# Mutating a minibinder against a tail tube GTA-gp10-like protein

The target is a tail tube GTA-gp10-like protein from Hyphomicrobiales, possibly a single domain of it.

Target sequence: MSTLSVNGARGEVALRVGGVDLVIAAEIGRLAAVSTALECKSFIDLYQRLLGAEVAATMAAIQHLTVKGDAGQAVQELRLTDFTACKNAFTAALMHHVGEDAGKDAAVKEGETATKKSPSPSETG

The binder is a helical miniprotein of 65 residues.

Starting sequence: SERKELLKEAIRRLKKIRRDYRKSDDPEARRKLRLKMMLFIVMIRANPDDDDPDAIELLEDIENN

Predicted starting complex, target first:
Amino acid sequence: MSTLSVNGARGEVALRVGGVDLVIAAEIGRLAAVSTALECKSFIDLYQRLLGAEVAATMAAIQHLTVKGDAGQAVQELRLTDFTACKNAFTAALMHHVGEDAGKDAAVKEGETATKKSPSPSETG
Amino acid sequence: SERKELLKEAIRRLKKIRRDYRKSDDPEARRKLRLKMMLFIVMIRANPDDDDPDAIELLEDIENN
């Protein structure tokens, strides 16, 4: 149960590590900080390491992607059982920001109209 | 589940980006779209869901171009 507010429209994602509730966001500046910390060779390398349950990458992502919550405490409480939850949260966060940029390219508006229901935000009733 | 819904959304976005990539003549736009396709492919492969055979076929089709 998290008391932190999560702004899904800005690509924020809830993540619980150990007993610590966080909110993360994969904003380009934060991703750059992770990439620098891990000495990644490309965005592809960065994504593969973040999503590969690598210990160093997971710790760096918690430290740099956290917008709310105690990232330092979360890193101290990180356990092997938390890595799946981290991977899922990183995936959701990465998808939000990559998809948002693609949606703003006006070059496709003329050629394609998709009818679909609106995606639900990450909120439970 | 929320994970399955997220993966279905990722696949839908990947299909859209692929269509945009195939239609684009602008080299800058094509480069950006190709990077985004590759990033979505990484995300989908890192979260495998064997219950969605359409995702597997899509990734194989993109890789074989």

The target's site is helical. One stretch supplies F43, I44, Y47, Q48 and L51, while another runs from K87 to A102 and includes T91, L94, M95 and V98. All structures and binding changes here come from computation, not laboratory measurement.

Each design adds mutations to the baseline, the best binder so far, and is compared with it.

## R13Y/R19Q

R13Y/R19Q is predicted to impair binding. In binder helix 1, R13 hydrogen-bonds to the backbone of target M95, while R19 has no regular partner. Tyrosine may be unable to replace arginine's flexible reach, but the mutant cannot be placed reliably, so the cause is uncertain.

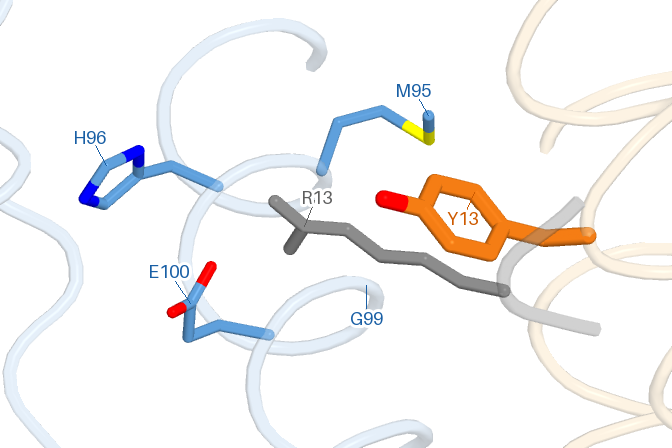
R13Y near target M95, H96, G99 and E100, with the old side chain gray, the new one orange and target residues blue. Here and below, any dashes link polar atoms that lie close in one sampled model; the text goes by what most predictions agree on, which may be fewer bonds.

## R19K

R19K leaves predicted binding essentially unchanged. It preserves the positive charge, and neither side chain consistently reaches the target. The starting sequence remains the baseline.

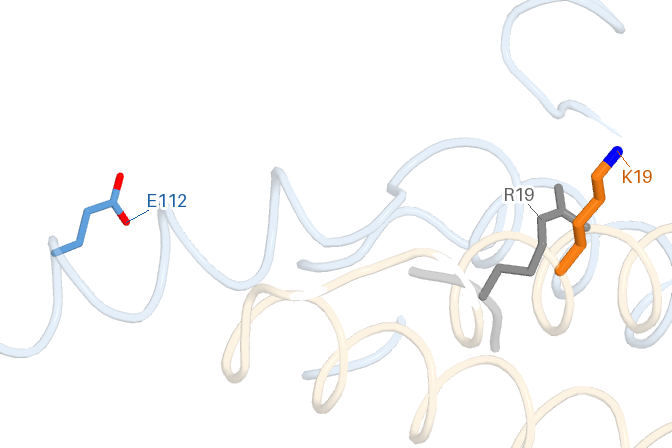
R19K with target E112.

## E2Y/N47S

The calculation disfavors E2Y/N47S. Binder E2 lies outside the interface, whereas N47, in the loop after helix 2, hydrogen-bonds to target T91. Serine may be too short for that bond, though this pair yields no dependable complex in which to check.

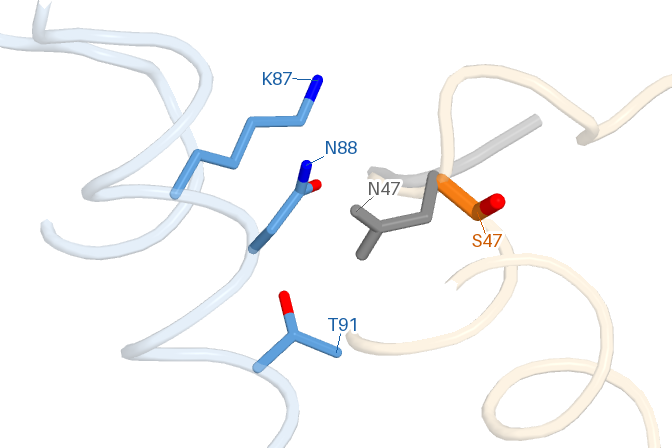
N47S, overlaid on the earlier design's pose, near target K87, N88 and T91.

## E9N/M38W

E9N/M38W is also predicted to impair binding. Binder E9 rests against target M95, and M38, in helix 2, against target I44. Asparagine shortens one side chain and tryptophan adds rigid bulk to the other. Either could disturb the fit, and the mutant's placement is uncertain.

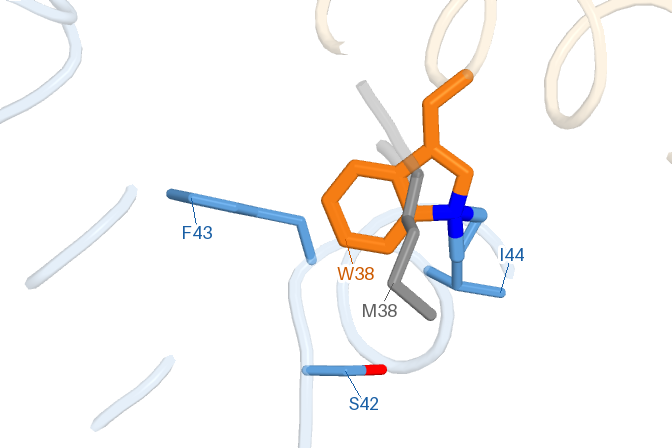
M38W beside target S42, F43 and I44.

## R13Q/I17M

R13Q/I17M is disfavored by the calculation, with no trustworthy binding arrangement. Glutamine is neutral and shorter than the arginine that bonds to target M95. Binder I17 has no lasting target contact, but methionine there could still contribute to the decline.

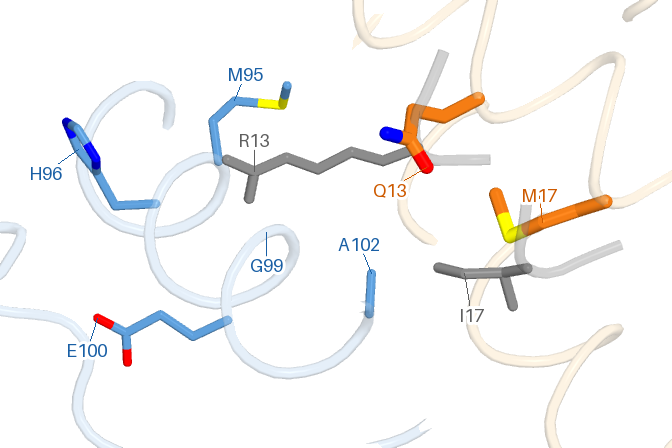
R13Q/I17M near target M95, H96, G99 and A102.

## E2V/R13K

With E2V/R13K, predicted binding holds level, and the baseline stands. Binder position 2 stays clear of the target. K13 only grazes target M95, without arginine's hydrogen bond. As the binder moves, its M43 reaches target T91 and its A10 leaves target M95. The bond therefore seems dispensable here, at least with a long, positive side chain retained.

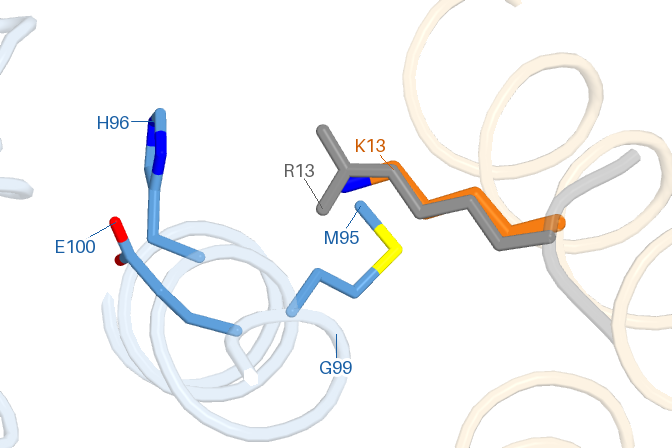
R13K near target M95, H96, G99 and E100.

## K23A/M43I

K23A/M43I is predicted to improve binding and becomes the baseline. Binder position 23 makes no regular contact before or after. In helix 2, M43 lies among target Y47, L51, L94 and M95; I43 keeps all but L94, and binder R13 loses its hydrogen bond.

Branched, less flexible isoleucine may suit this hydrophobic patch, while alanine may stabilize helix 1. The contacts alone do not explain the gain, and neither mutation can claim it separately.

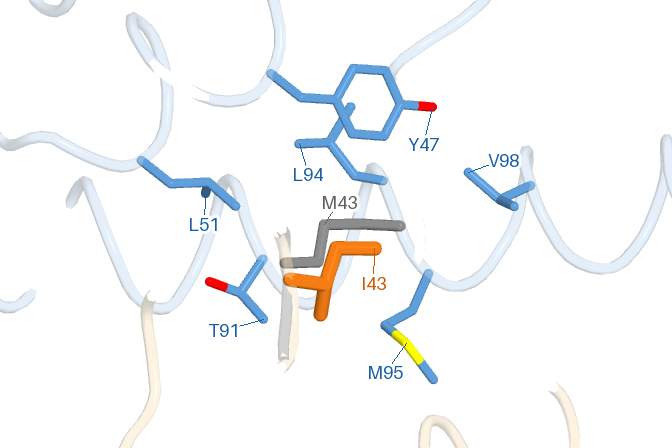
M43I among target Y47, L51, L94 and M95.

## A46Q

The calculation disfavors A46Q. At the end of binder helix 2, both residues touch target L51 and hydrogen-bond through their backbone to target K87. However, the binder shifts: its L39 trades target F43 and I44 for L94, and its L6 trades target M95 for N88. Although binder R13 regains its bond, the larger glutamine appears to displace useful hydrophobic packing.

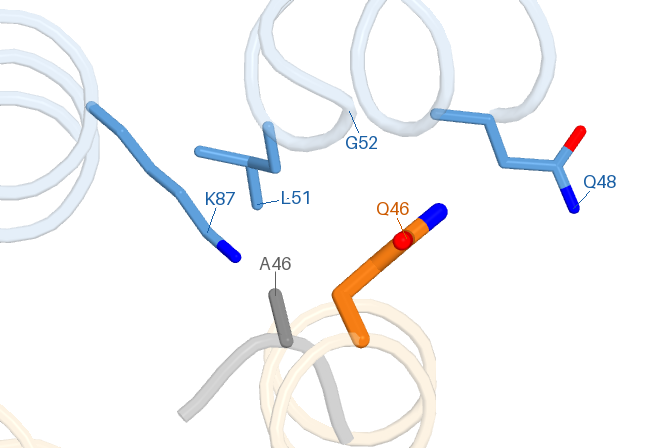
A46Q near target Q48, L51 and K87.

## F40L/V42L

F40L/V42L is predicted to impair binding. In binder helix 2, L40 keeps phenylalanine's contacts with target M95 and V98, but L42 retains only target Q48, losing Y47.

The binder moves, again pulling its L39 off target F43 and I44 and its L6 off target M95. Binder R13 regains its bond and I43 reaches target T91, apparently without compensating. Either the lost ring or the longer side chain at 42 could be responsible.

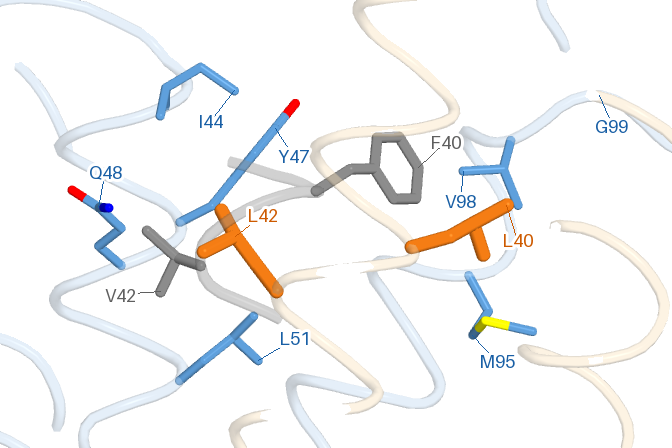
F40L/V42L with target Y47, Q48, M95 and V98.

## F40Y

F40Y is predicted to improve binding greatly and joins K23A/M43I in the baseline. The ring still lies against target M95 and V98, while binder R13 now both nestles against M95 and hydrogen-bonds to its backbone.

Tyrosine keeps the flat hydrophobic face and adds a hydroxyl, which may suit a partly exposed edge. No target hydrogen bond appears for that hydroxyl, so the benefit may be indirect.

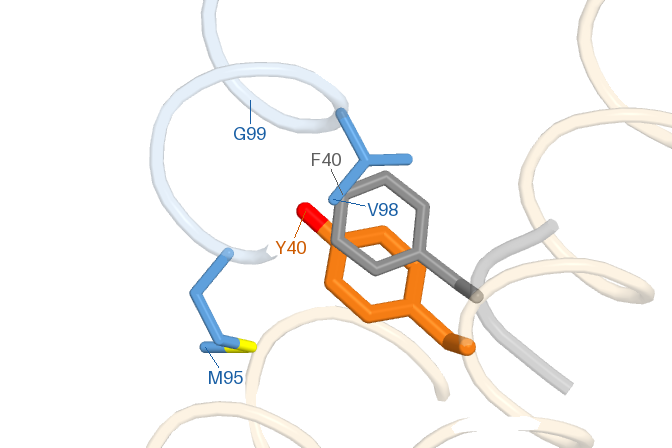
F40Y beside target M95, V98 and G99.

## A10S/I43M

A10S/I43M is strongly disfavored, leaving no reliably modelled complex. Serine puts a polar group where binder A10 meets target M95, and it favors helices less than alanine does. Methionine restores the original residue facing target Y47, L51 and M95. Since earlier designs accommodated binder M43, serine is a plausible culprit, but its effect is not isolated.

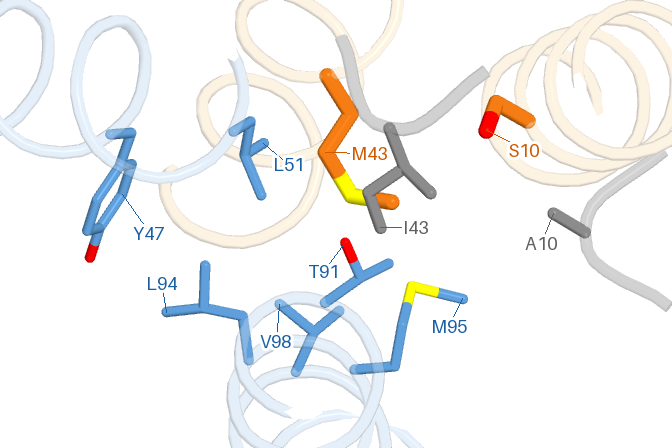
A10S/I43M with target Y47, L51, L94 and M95.

## L39A/I43K

L39A/I43K is predicted to impair binding severely, and the binder's position becomes uncertain. Binder L39 spans target F43, I44, Y47 and V98, a surface alanine is too small to cover. Lysine brings a charge to the hydrophobic patch occupied by binder I43. Both changes plausibly undermine the center of the interface.

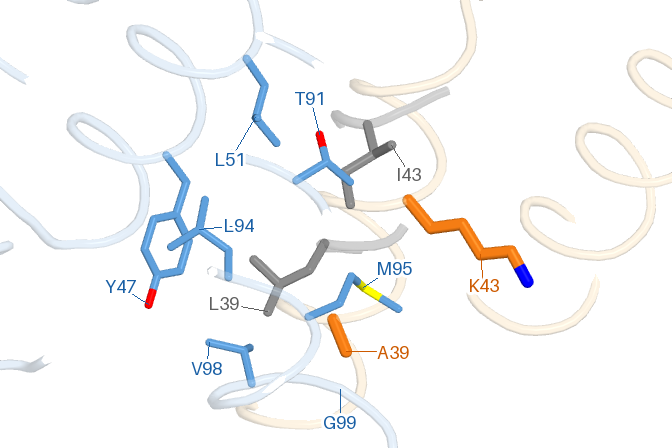
L39A/I43K with target Y47, L51, M95 and V98.

## L6F/E9Q

The calculation strongly disfavors L6F/E9Q. Binder L6 touches target A92 and M95, whereas F6 touches T91 and A92. Binder Q9 keeps glutamate's contact with target M95 but lacks its charge. Elsewhere, binder K36 leaves target A102 and binder N47 loses its bond to target T91. Crowding by the new ring could explain this, although the lost charge may matter too.

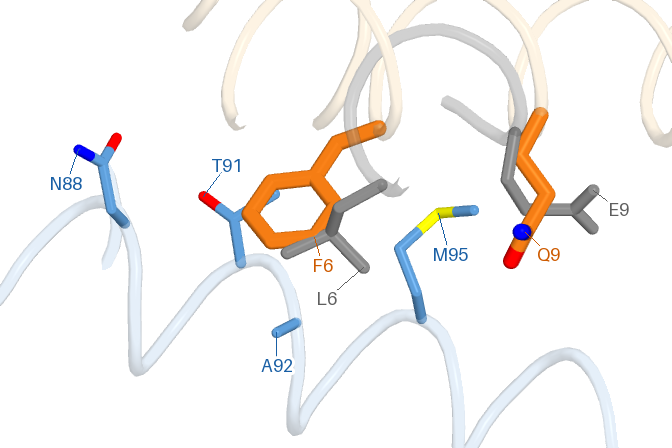
L6F/E9Q near target N88, T91, A92 and M95.

## R22K

R22K makes no appreciable difference to predicted binding and is not retained. This helix 1 position keeps its charge and stays away from the target.

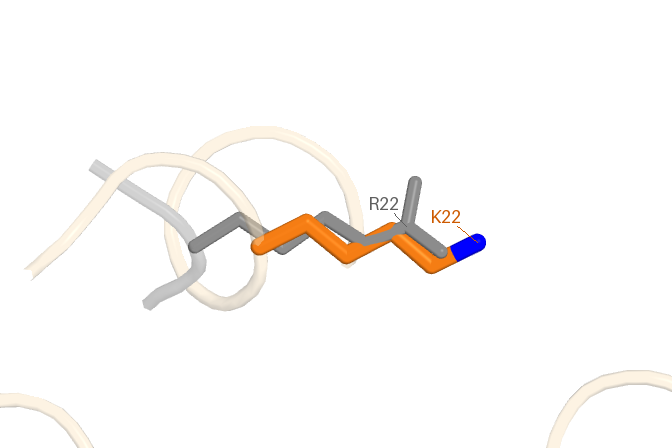
R22K, with no target residue near enough to show.

## I17V/N47H

I17V/N47H is favored by the calculation, and both mutations enter the baseline. Binder V17 brushes target A102. In the loop, H47 preserves asparagine's hydrogen bond to target T91 and adds packing against target K87 and T91. A ring that can both bond and cover surface offers a reasonable explanation, though valine may share the credit.

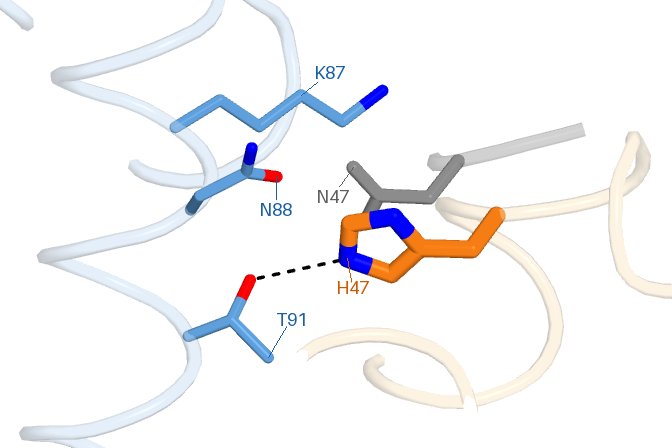
N47H beside target K87, N88 and T91.

## E2V/I62V

E2V/I62V is predicted to impair binding sharply. Neither binder position contacts the target consistently, yet the binder shifts, and direct contacts offer no explanation. E2V was tolerated earlier alongside R13K, so trimming I62 in helix 3 may disturb the binder's own fold. This remains an inference.

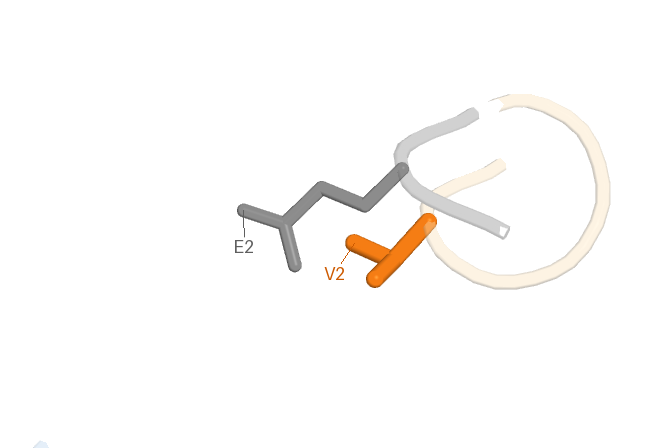
E2V, with no target residue within drawing range.

## E28K/K32V

E28K/K32V is about neutral in the calculation, so the baseline is kept. The binder settles differently, but these helix 2 positions form no persistent target contacts, which may explain why their charges can change.

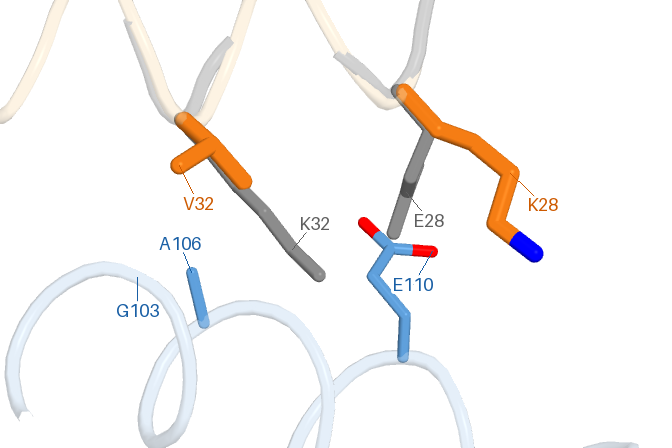
E28K/K32V, with the old binder overlaid on the new pose, and target G103, A106 and E110.

## Y40M

Y40M is predicted to impair binding. Methionine still meets target M95 and V98, but the binder shifts. Phenylalanine, leucine, tyrosine and methionine all reach these two residues, so contact alone is evidently insufficient. Tyrosine's rigid ring and polar tip together may seat the helix better.

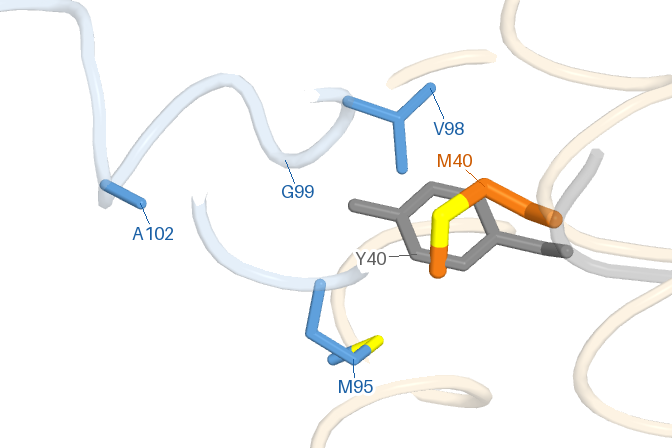
Y40M near target M95, V98, G99 and A102.

## The resulting binder

The best design carries I17V/K23A/F40Y/M43I/N47H. Its interface is modelled with confidence, and its predicted binding is far better than that of the starting design.

Final sequence: SERKELLKEAIRRLKKVRRDYRASDDPEARRKLRLKMMLYIVIIRAHPDDDDPDAIELLEDIENN

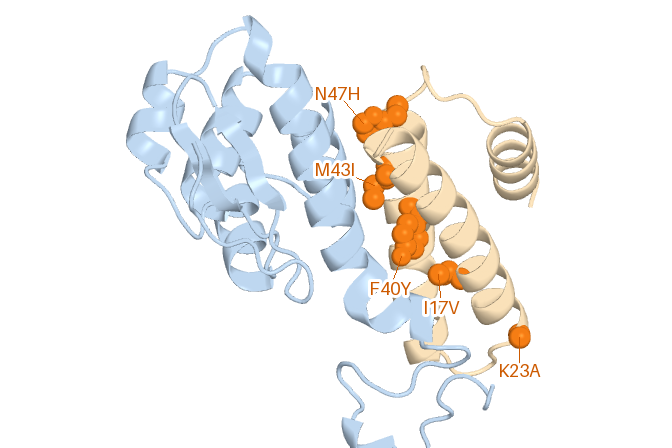
The final complex, with the target pale blue, the binder pale orange and side chains that differ from the start as orange spheres.

## What this target wants from a binder

The predictions favor a closely fitted hydrophobic face on binder helix 2. Binder L39 and I43 form its center, together covering target F43, I44, Y47, L51, L94, M95 and V98. Binder L35 and M38 flank target I44, compact V42 meets target Y47 and Q48, and K36 reaches target V98 and A102. Position 46 is better left small, and tyrosine at 40 is the best-supported single mutation.

Helix 1 surrounds target M95 with L6, E9, A10 and a long, positive side chain at 13. In the loop, the predictions favor a residue at 47 that hydrogen-bonds to target T91, with histidine adding packing.

They argue against glutamine at binder position 46 and methionine at 40. Evidence from paired mutations also cautions against extra bulk at 6, 38 or 42, polarity at 10, charge at 43, and smaller residues at 39 or 62. Tolerated changes lie mostly outside the interface, as at 19, 22, 28 and 32, but lacking a target contact does not make a position safe to mutate.